Interviewer: The target is Protein GrpE from Streptomyces: MQRDRLAIREIAVANVLSGLLPVLDAIDRAREHGEVTGGLKAVADVLENHLAGLGLETVGMPGEPFDPTRHEAVTHELSDTVQQPTCATVLRRGYRVGDQLLRPAQVSVAEPPDRETSQQPPSHPA

The starting minibinder is: MDEELEEILEELIALFFLFREYLRSPKRTPKEIRKEFKRILRRINRLYRRAGSERAREMLEAILDALAKARRYAIRNAEESEEEEEEER

Structure prediction before any mutation:
Amino acid sequence: MQRDRLAIREIAVANVLSGLLPVLDAIDRAREHGEVTGGLKAVADVLENHLAGLGLETVGMPGEPFDPTRHEAVTHELSDTVQQPTCATVLRRGYRVGDQLLRPAQVSVAEPPDRETSQQPPSHPA
Amino acid sequence: MDEELEEILEELIALFFLFREYLRSPKRTPKEIRKEFKRILRRINRLYRRAGSERAREMLEAILDALAKARRYAIRNAEESEEEEEEER
């Protein structure tokens, strides 16, 4: 009973917030352009506080390992600086409420070069 | 654009403040819920009529959708609470 009510409430919060992700994206666009300053910054901070109070959490950070349950790869790049598929750029942030993923992050994935054919794990190691 | 976005976000804050109050606070009647959400709706509609860009309109439409969802949940929750009280009579 108690757990069922909490789950229903969390779903309702997720439903309300999922429709607002484009507004959060608009704030992200404004930040990218250096436009979130002064009064707009104060209002955005208050908004983020309310969102955190509702249980909203961001998903997707540059440098974290790529995880297809949380990230959607939009593009891929080769990189000598990574050891595994890694989120290079967060193109659109993902969000979750508790255990519910509202949407995955859209990311550019940096992958190690494919050297398996030149260094292939092979029947005859060098 | 900064001022318009700021006004839009202020209404979103008002919506979330109201929604959080309904998630935490004692029961309210469906009539009270409709009245409080109606005040926010009027302000959002005013911003929509004055909107200076397609981007602002899209954000306000998203907020209107969120408002409808929050109101529906709050009213449904209030109606279920009234049913529970009636059963205890």

Designer: Every structure and binding effect here is computed, not measured.

Interviewer: The first candidate is D2S+F16H, in the binder's first helix. Asp2 touches GrpE's Leu40 near the like-charged Glu35, and Phe16 lies against its Leu17, Leu20, Leu47, His50, Leu51 and Leu54.

Designer: It ranks about the same, so the starting design stays. Ser2 removes the like-charge pairing, while His16 keeps only the target's His50 and Leu54. Relieved repulsion might offset lost packing, or neither may matter much.

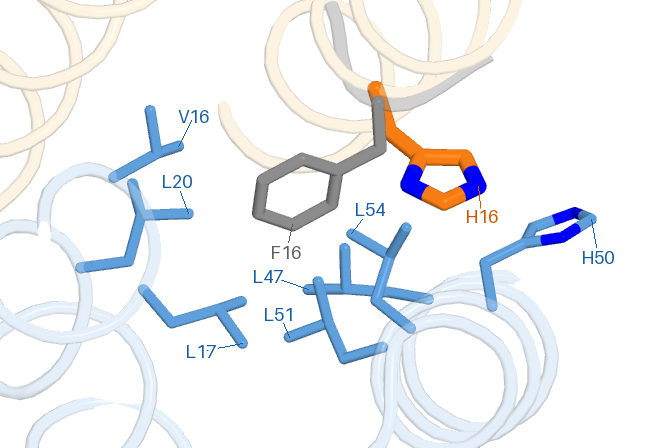
F16H beside GrpE's Leu20, His50 and Leu54, with the old side chain gray, the new one orange and target residues blue. Dashes in these pictures mark polar contacts in a single prediction; some don't hold up in repeat predictions, and the text doesn't count them.

Interviewer: What about L12M+I13M? In the same helix, Leu12 meets the target's Leu20 and Leu47, and Ile13 its Val43, Val46 and Leu47.

Designer: That ranks lower. Met12 adds GrpE's Val23, but Met13 and the binder's Leu9 both lose its Val43. Flexible methionines may fit this hydrophobic surface less snugly.

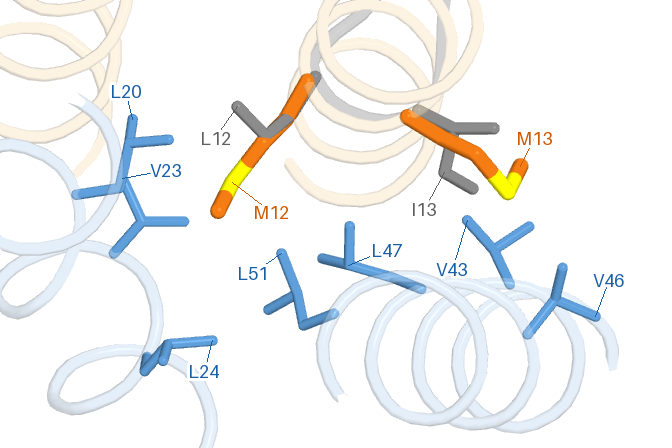
L12M+I13M with GrpE's Leu20, Val23, Val43 and Leu47.

Interviewer: Farther along is F19L+L23F. Phe19 covers GrpE's Val13, Val16 and Leu54, and Leu23 contacts its Arg9, including through a backbone hydrogen bond.

Designer: The pair is predicted to be very harmful. Leu19 retains only the target's Val16, and Phe23 reaches Ala12 but loses the hydrogen bond. Either loss could be responsible.

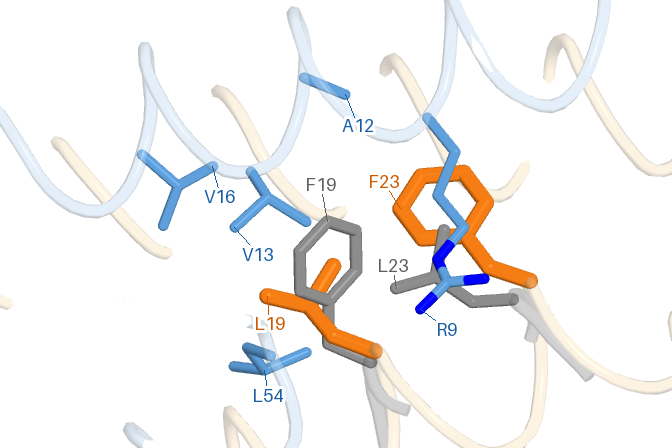
F19L+L23F near GrpE's Arg9, Val13 and Val16.

Interviewer: How does I13T+M59L fare? Ile13 sits on the target's Val43, Val46 and Leu47, and Met59, in the third helix, on its Val23 and Ala26.

Designer: It is predicted to be harmless, but isn't kept. Thr13 only grazes its neighbours, while Leu59 adds GrpE's Pro22, which may compensate.

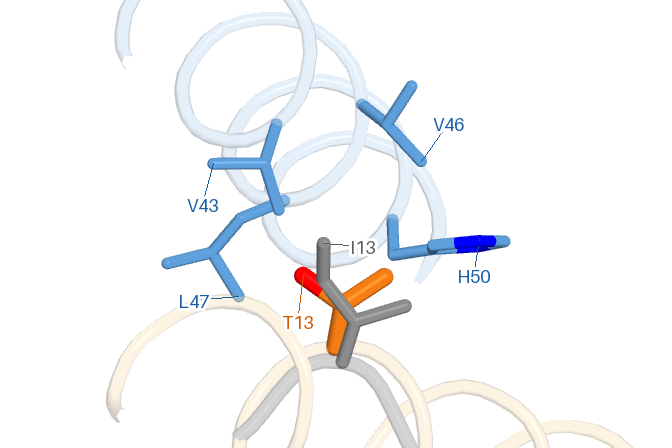
I13T facing GrpE's Val43, Val46 and Leu47.

Interviewer: And L5N+Y73L? Leu5, early in the first helix, rests on the target's Leu40, and Tyr73, in the third, on its Ala12.

Designer: It ranks far lower. Asn5 hardly reaches Leu40, while Leu73 still touches Ala12. A polar amide probably suits that leucine poorly, though losing the aromatic ring could also count.

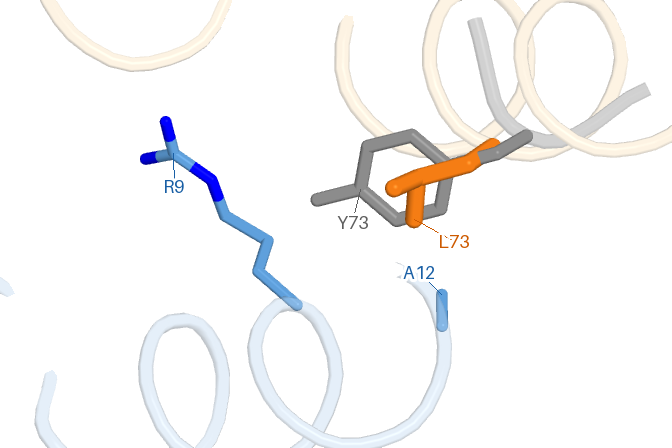
Y73L near GrpE's Arg9 and Ala12.

Interviewer: Take R20K+I63V. In the first helix, Arg20 hydrogen-bonds to GrpE's His50 and touches its Gly53 and Leu54. In the third, Ile63 contacts the target's Leu20.

Designer: This ranks higher and becomes the working design. Lys20 keeps His50 and Leu54, Val63 has little contact, and the binder's Phe16 gains the target's Val16. Smaller side chains may let the helices settle, but the contacts offer no clear explanation.

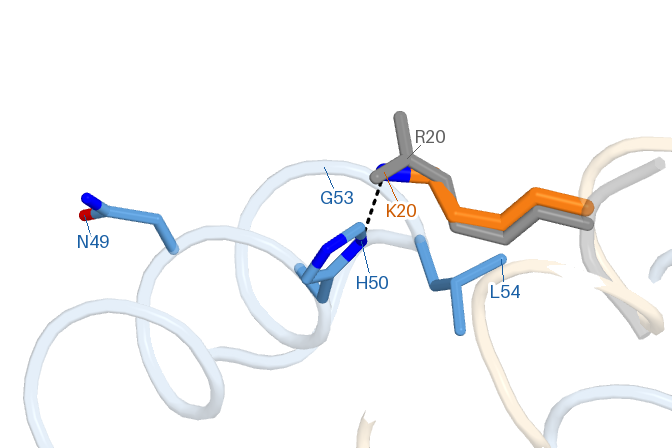
R20K beside GrpE's His50, Gly53 and Leu54.

Interviewer: What happens with A62D+Y73F, both in the third helix? Ala62 brushes the target's Gly19 and Leu20, and Tyr73 now meets its Arg9 and Ala12.

Designer: The candidate ranks far lower, and the prediction cannot place the binder reliably. A carboxylate beside that nonpolar patch could be costly, but the missing tyrosine hydroxyl may contribute too.

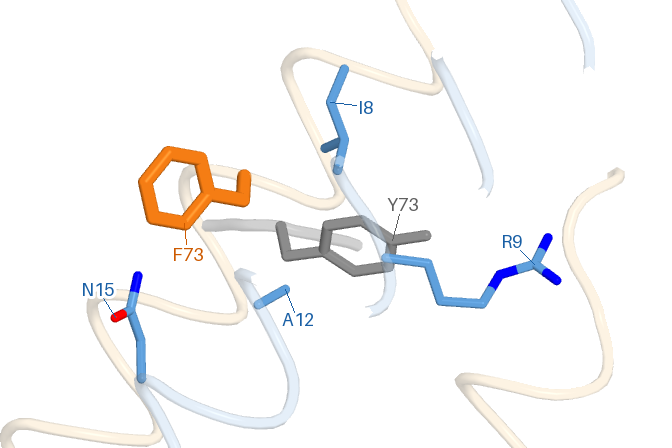
Y73F, laid onto the earlier design's pose, near GrpE's Arg9, Ala12 and Asn15.

Interviewer: Consider L23W+Y73I. Leu23 touches GrpE's Arg9 and Val13, with its backbone bond to Arg9, and Tyr73 touches Arg9 and Ala12.

Designer: Together they are predicted to be harmful. Trp23 keeps both neighbours without the bond, and Ile73 reaches only Ala12. As with phenylalanine, a ring at 23 may shift the backbone, though neither change is isolated.

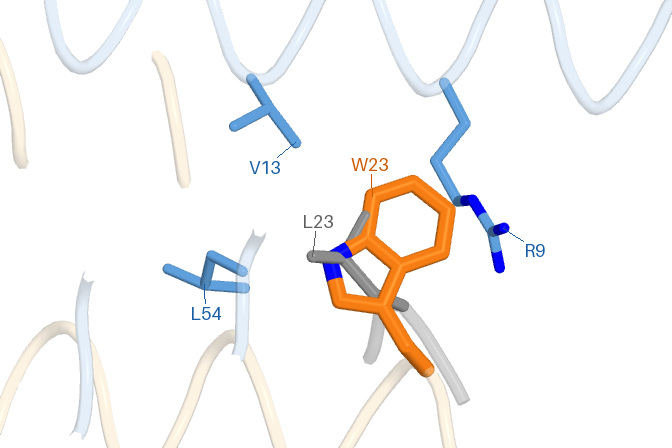
L23W with GrpE's Arg9 and Val13.

Interviewer: Next is F17I+K69L. Phe17, in the first helix, just skims the target's His50. Lys69, in the third, lies on its Asn15 and Val16 and hydrogen-bonds to Asn15's backbone.

Designer: These are predicted to be helpful, and both join the working design. Ile17 settles against His50, and Leu69 keeps both neighbours without the bond. The binder's Ala70 and Tyr73 gain GrpE's Val16, and Tyr73 hydrogen-bonds to Asn15. More hydrophobic cover around that valine is a plausible reason, although Ile17 may share the credit.

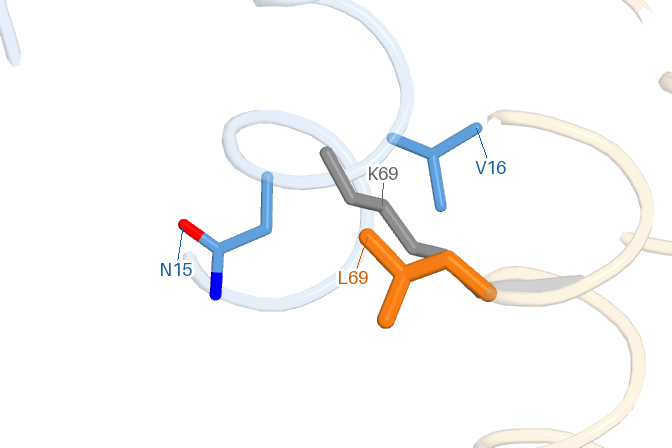
K69L against GrpE's Asn15 and Val16.

Interviewer: What of F16V+K20R? Phe16 now spans the target's Val16, Leu17, Leu20, Leu51 and Leu54, while Lys20 touches just Leu54.

Designer: The ranking holds about level, and the working design stays. Val16 of the binder contacts GrpE's His50, Leu51 and Leu54, and Arg20 regains Gly53. Despite its broad reach, Phe16 again seems replaceable by something smaller.

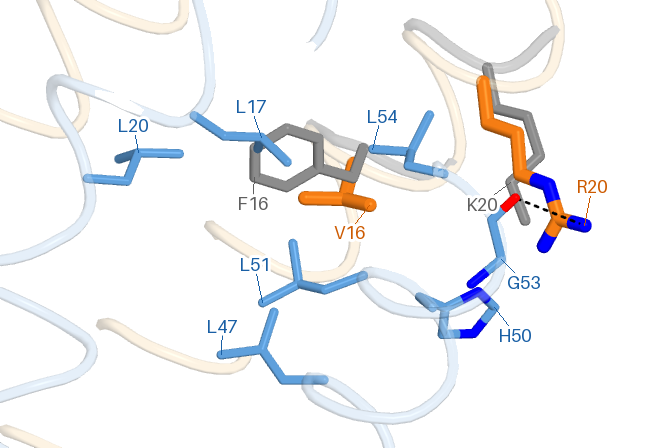
F16V+K20R with GrpE's His50, Leu51, Gly53 and Leu54.

Interviewer: How about L5F+A66L? Leu5 lies on GrpE's Ala26 and Leu40, and Ala66, in the third helix, on its Leu20.

Designer: That ranks much lower. Phe5 adds the target's Ile27, and Leu66 its Val16 and Gly19, but the binder's Leu9 loses Leu47 and Met59 loses Val23. Extra bulk at either site may wedge the helices apart.

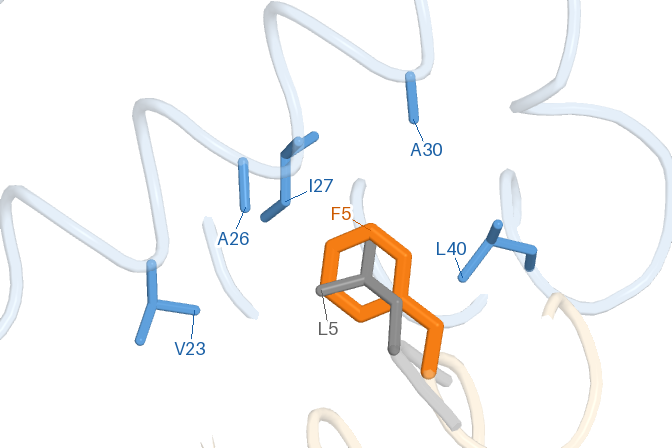
L5F among GrpE's Ala26, Ile27 and Leu40.

Interviewer: And L5S+R24Y? Leu5 has those same partners, while Arg24 makes only glancing contact with the target's Arg9.

Designer: It is predicted to be harmful. Tyr24 does lie against Arg9, but Ser5 scarcely reaches GrpE's Leu40, and the binder's Leu9 and Leu12 lose Leu47 and Val23, respectively. Serine probably leaves that hydrophobic end underfilled.

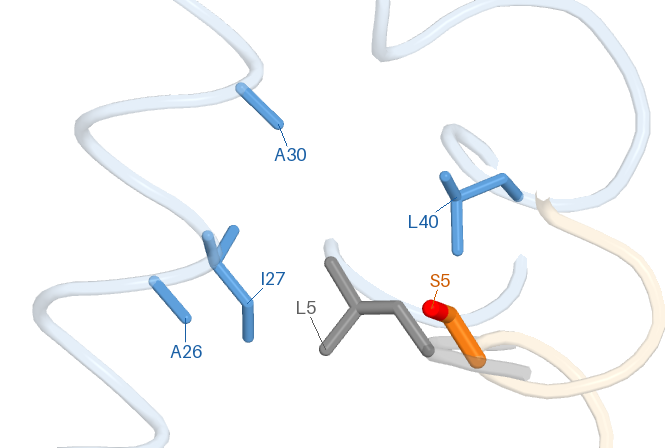
L5S near GrpE's Ala26 and Leu40.

Interviewer: Then comes L5A+F19Y. Leu5 touches the target's Ala26 and Leu40, and Phe19 now covers its Ala12, Val13 and Val16.

Designer: This ranks far lower. Ala5 keeps only Leu40. Tyr19 retains both valines and hydrogen-bonds to Ala12's backbone, which may not repay burying a hydroxyl. Shortening Leu5 could equally be the cause.

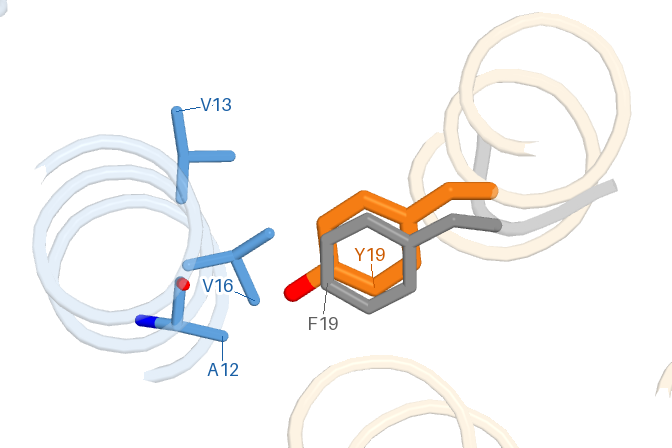
F19Y with GrpE's Ala12, Val13 and Val16.

Interviewer: What does L12K+L69K do? Leu12 nestles among GrpE's Leu20, Val23 and Leu47, and Leu69 lies on its Asn15 and Val16.

Designer: It is predicted to be very harmful, with no dependable binding arrangement. Earlier designs accommodate Lys69, so the likelier cause is Lys12, which would bury a charge among hydrophobic residues.

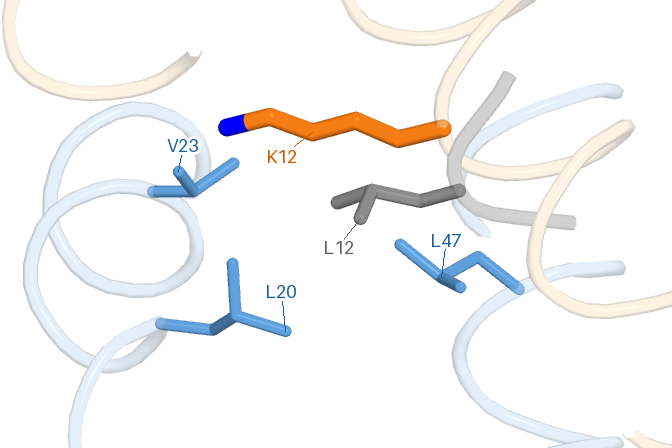
L12K, laid onto the earlier design's pose, among GrpE's Leu20, Val23 and Leu47.

Interviewer: How does L9M+E10F compare? In the first helix, Leu9 contacts the target's Ile27, Val43, Ala44 and Leu47, and Glu10 its Val43.

Designer: The pair is predicted to be harmless, without displacing the working design. Met9 keeps those partners and adds Leu40, and Phe10 stays on Val43. Methionine apparently preserves the hydrophobic fit, while the ring finds nothing new to cover.

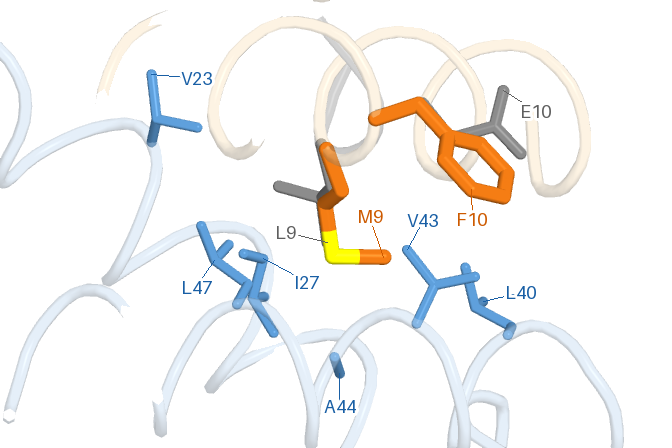
L9M+E10F with GrpE's Ile27, Leu40, Val43 and Leu47.

Interviewer: What about I17T+Y73I? Ile17 touches GrpE's His50, and Tyr73 meets its Ala12, Asn15 and Val16, hydrogen-bonding to Asn15.

Designer: It ranks lower. Thr17 gains a hydrogen bond to His50, but Ile73 keeps only Ala12. Every candidate replacing Tyr73 drops, suggesting that its reach and hydroxyl matter, though another change always accompanies it.

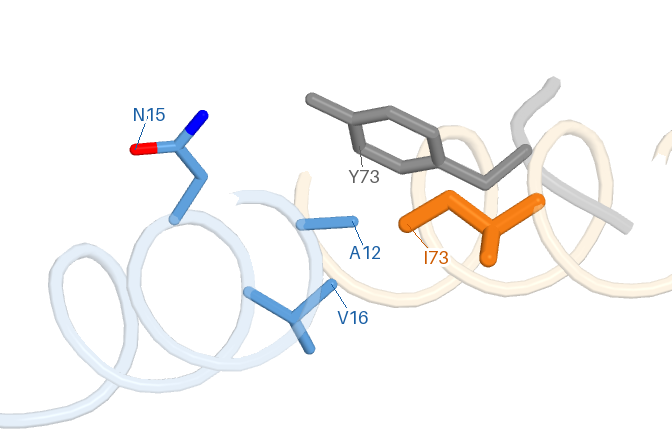
Y73I near GrpE's Ala12, Asn15 and Val16.

Interviewer: And F16W+L69H? Phe16 lies across the target's Val16, Leu17, Leu20, Leu51 and Leu54, and Leu69 on its Asn15 and Val16.

Designer: The candidate ranks far lower. Trp16 touches GrpE's His50, Leu51 and Leu54, and His69 only Asn15. The binder's Ile17 and Lys20 lose His50 and Leu54, respectively. Since smaller residues are tolerated at 16, tryptophan may be too large, but uncovering the target's Val16 could also hurt.

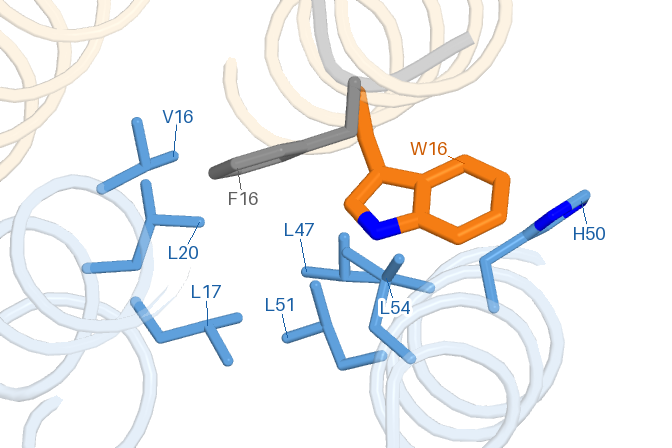
F16W among GrpE's Leu20, His50, Leu51 and Leu54.

Interviewer: Which design comes out best overall?

Designer: The one carrying F17I+R20K+I63V+K69L, which ranks higher than the start and has a confidently predicted interface: MDEELEEILEELIALFILFKEYLRSPKRTPKEIRKEFKRILRRINRLYRRAGSERAREMLEAVLDALALARRYAIRNAEESEEEEEEER

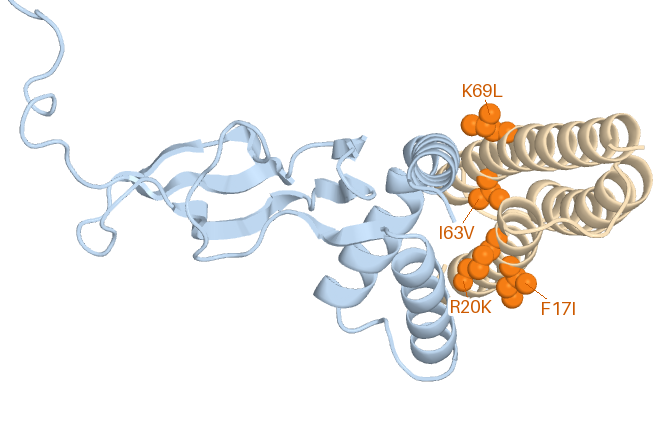
The final complex, with GrpE pale blue, the binder pale orange and the changed side chains as orange spheres.

Interviewer: So what does this target want from a binder?

Designer: The predictions favor a well-fitted hydrophobic face, although paired changes make each position's role an inference. On the first helix, they favor Leu5 against GrpE's Ala26 and Leu40, leucine or methionine at 9 by its Ile27 and Val43, and Leu12 among its Leu20, Val23 and Leu47. Farther along, Phe19 covers the target's Val13 and Val16, and Leu23 keeps the backbone bond to Arg9.

On the third helix, they favor small residues at 62 and 66 near GrpE's Leu20, with Leu69 and Tyr73 over its Asn15 and Val16. The preferred design also has Ile17 by the target's His50, Lys20 by its Leu54, and Val63. Binder positions 2, 10, 13, 16 and 59 tolerate some substitutions.

They disfavor charge at 12 or 62, resizing Leu5, replacing Phe19 or Tyr73, and probably tryptophan at 16 or aromatic rings at 23. Extra contacts or a new hydrogen bond do not by themselves improve predicted binding.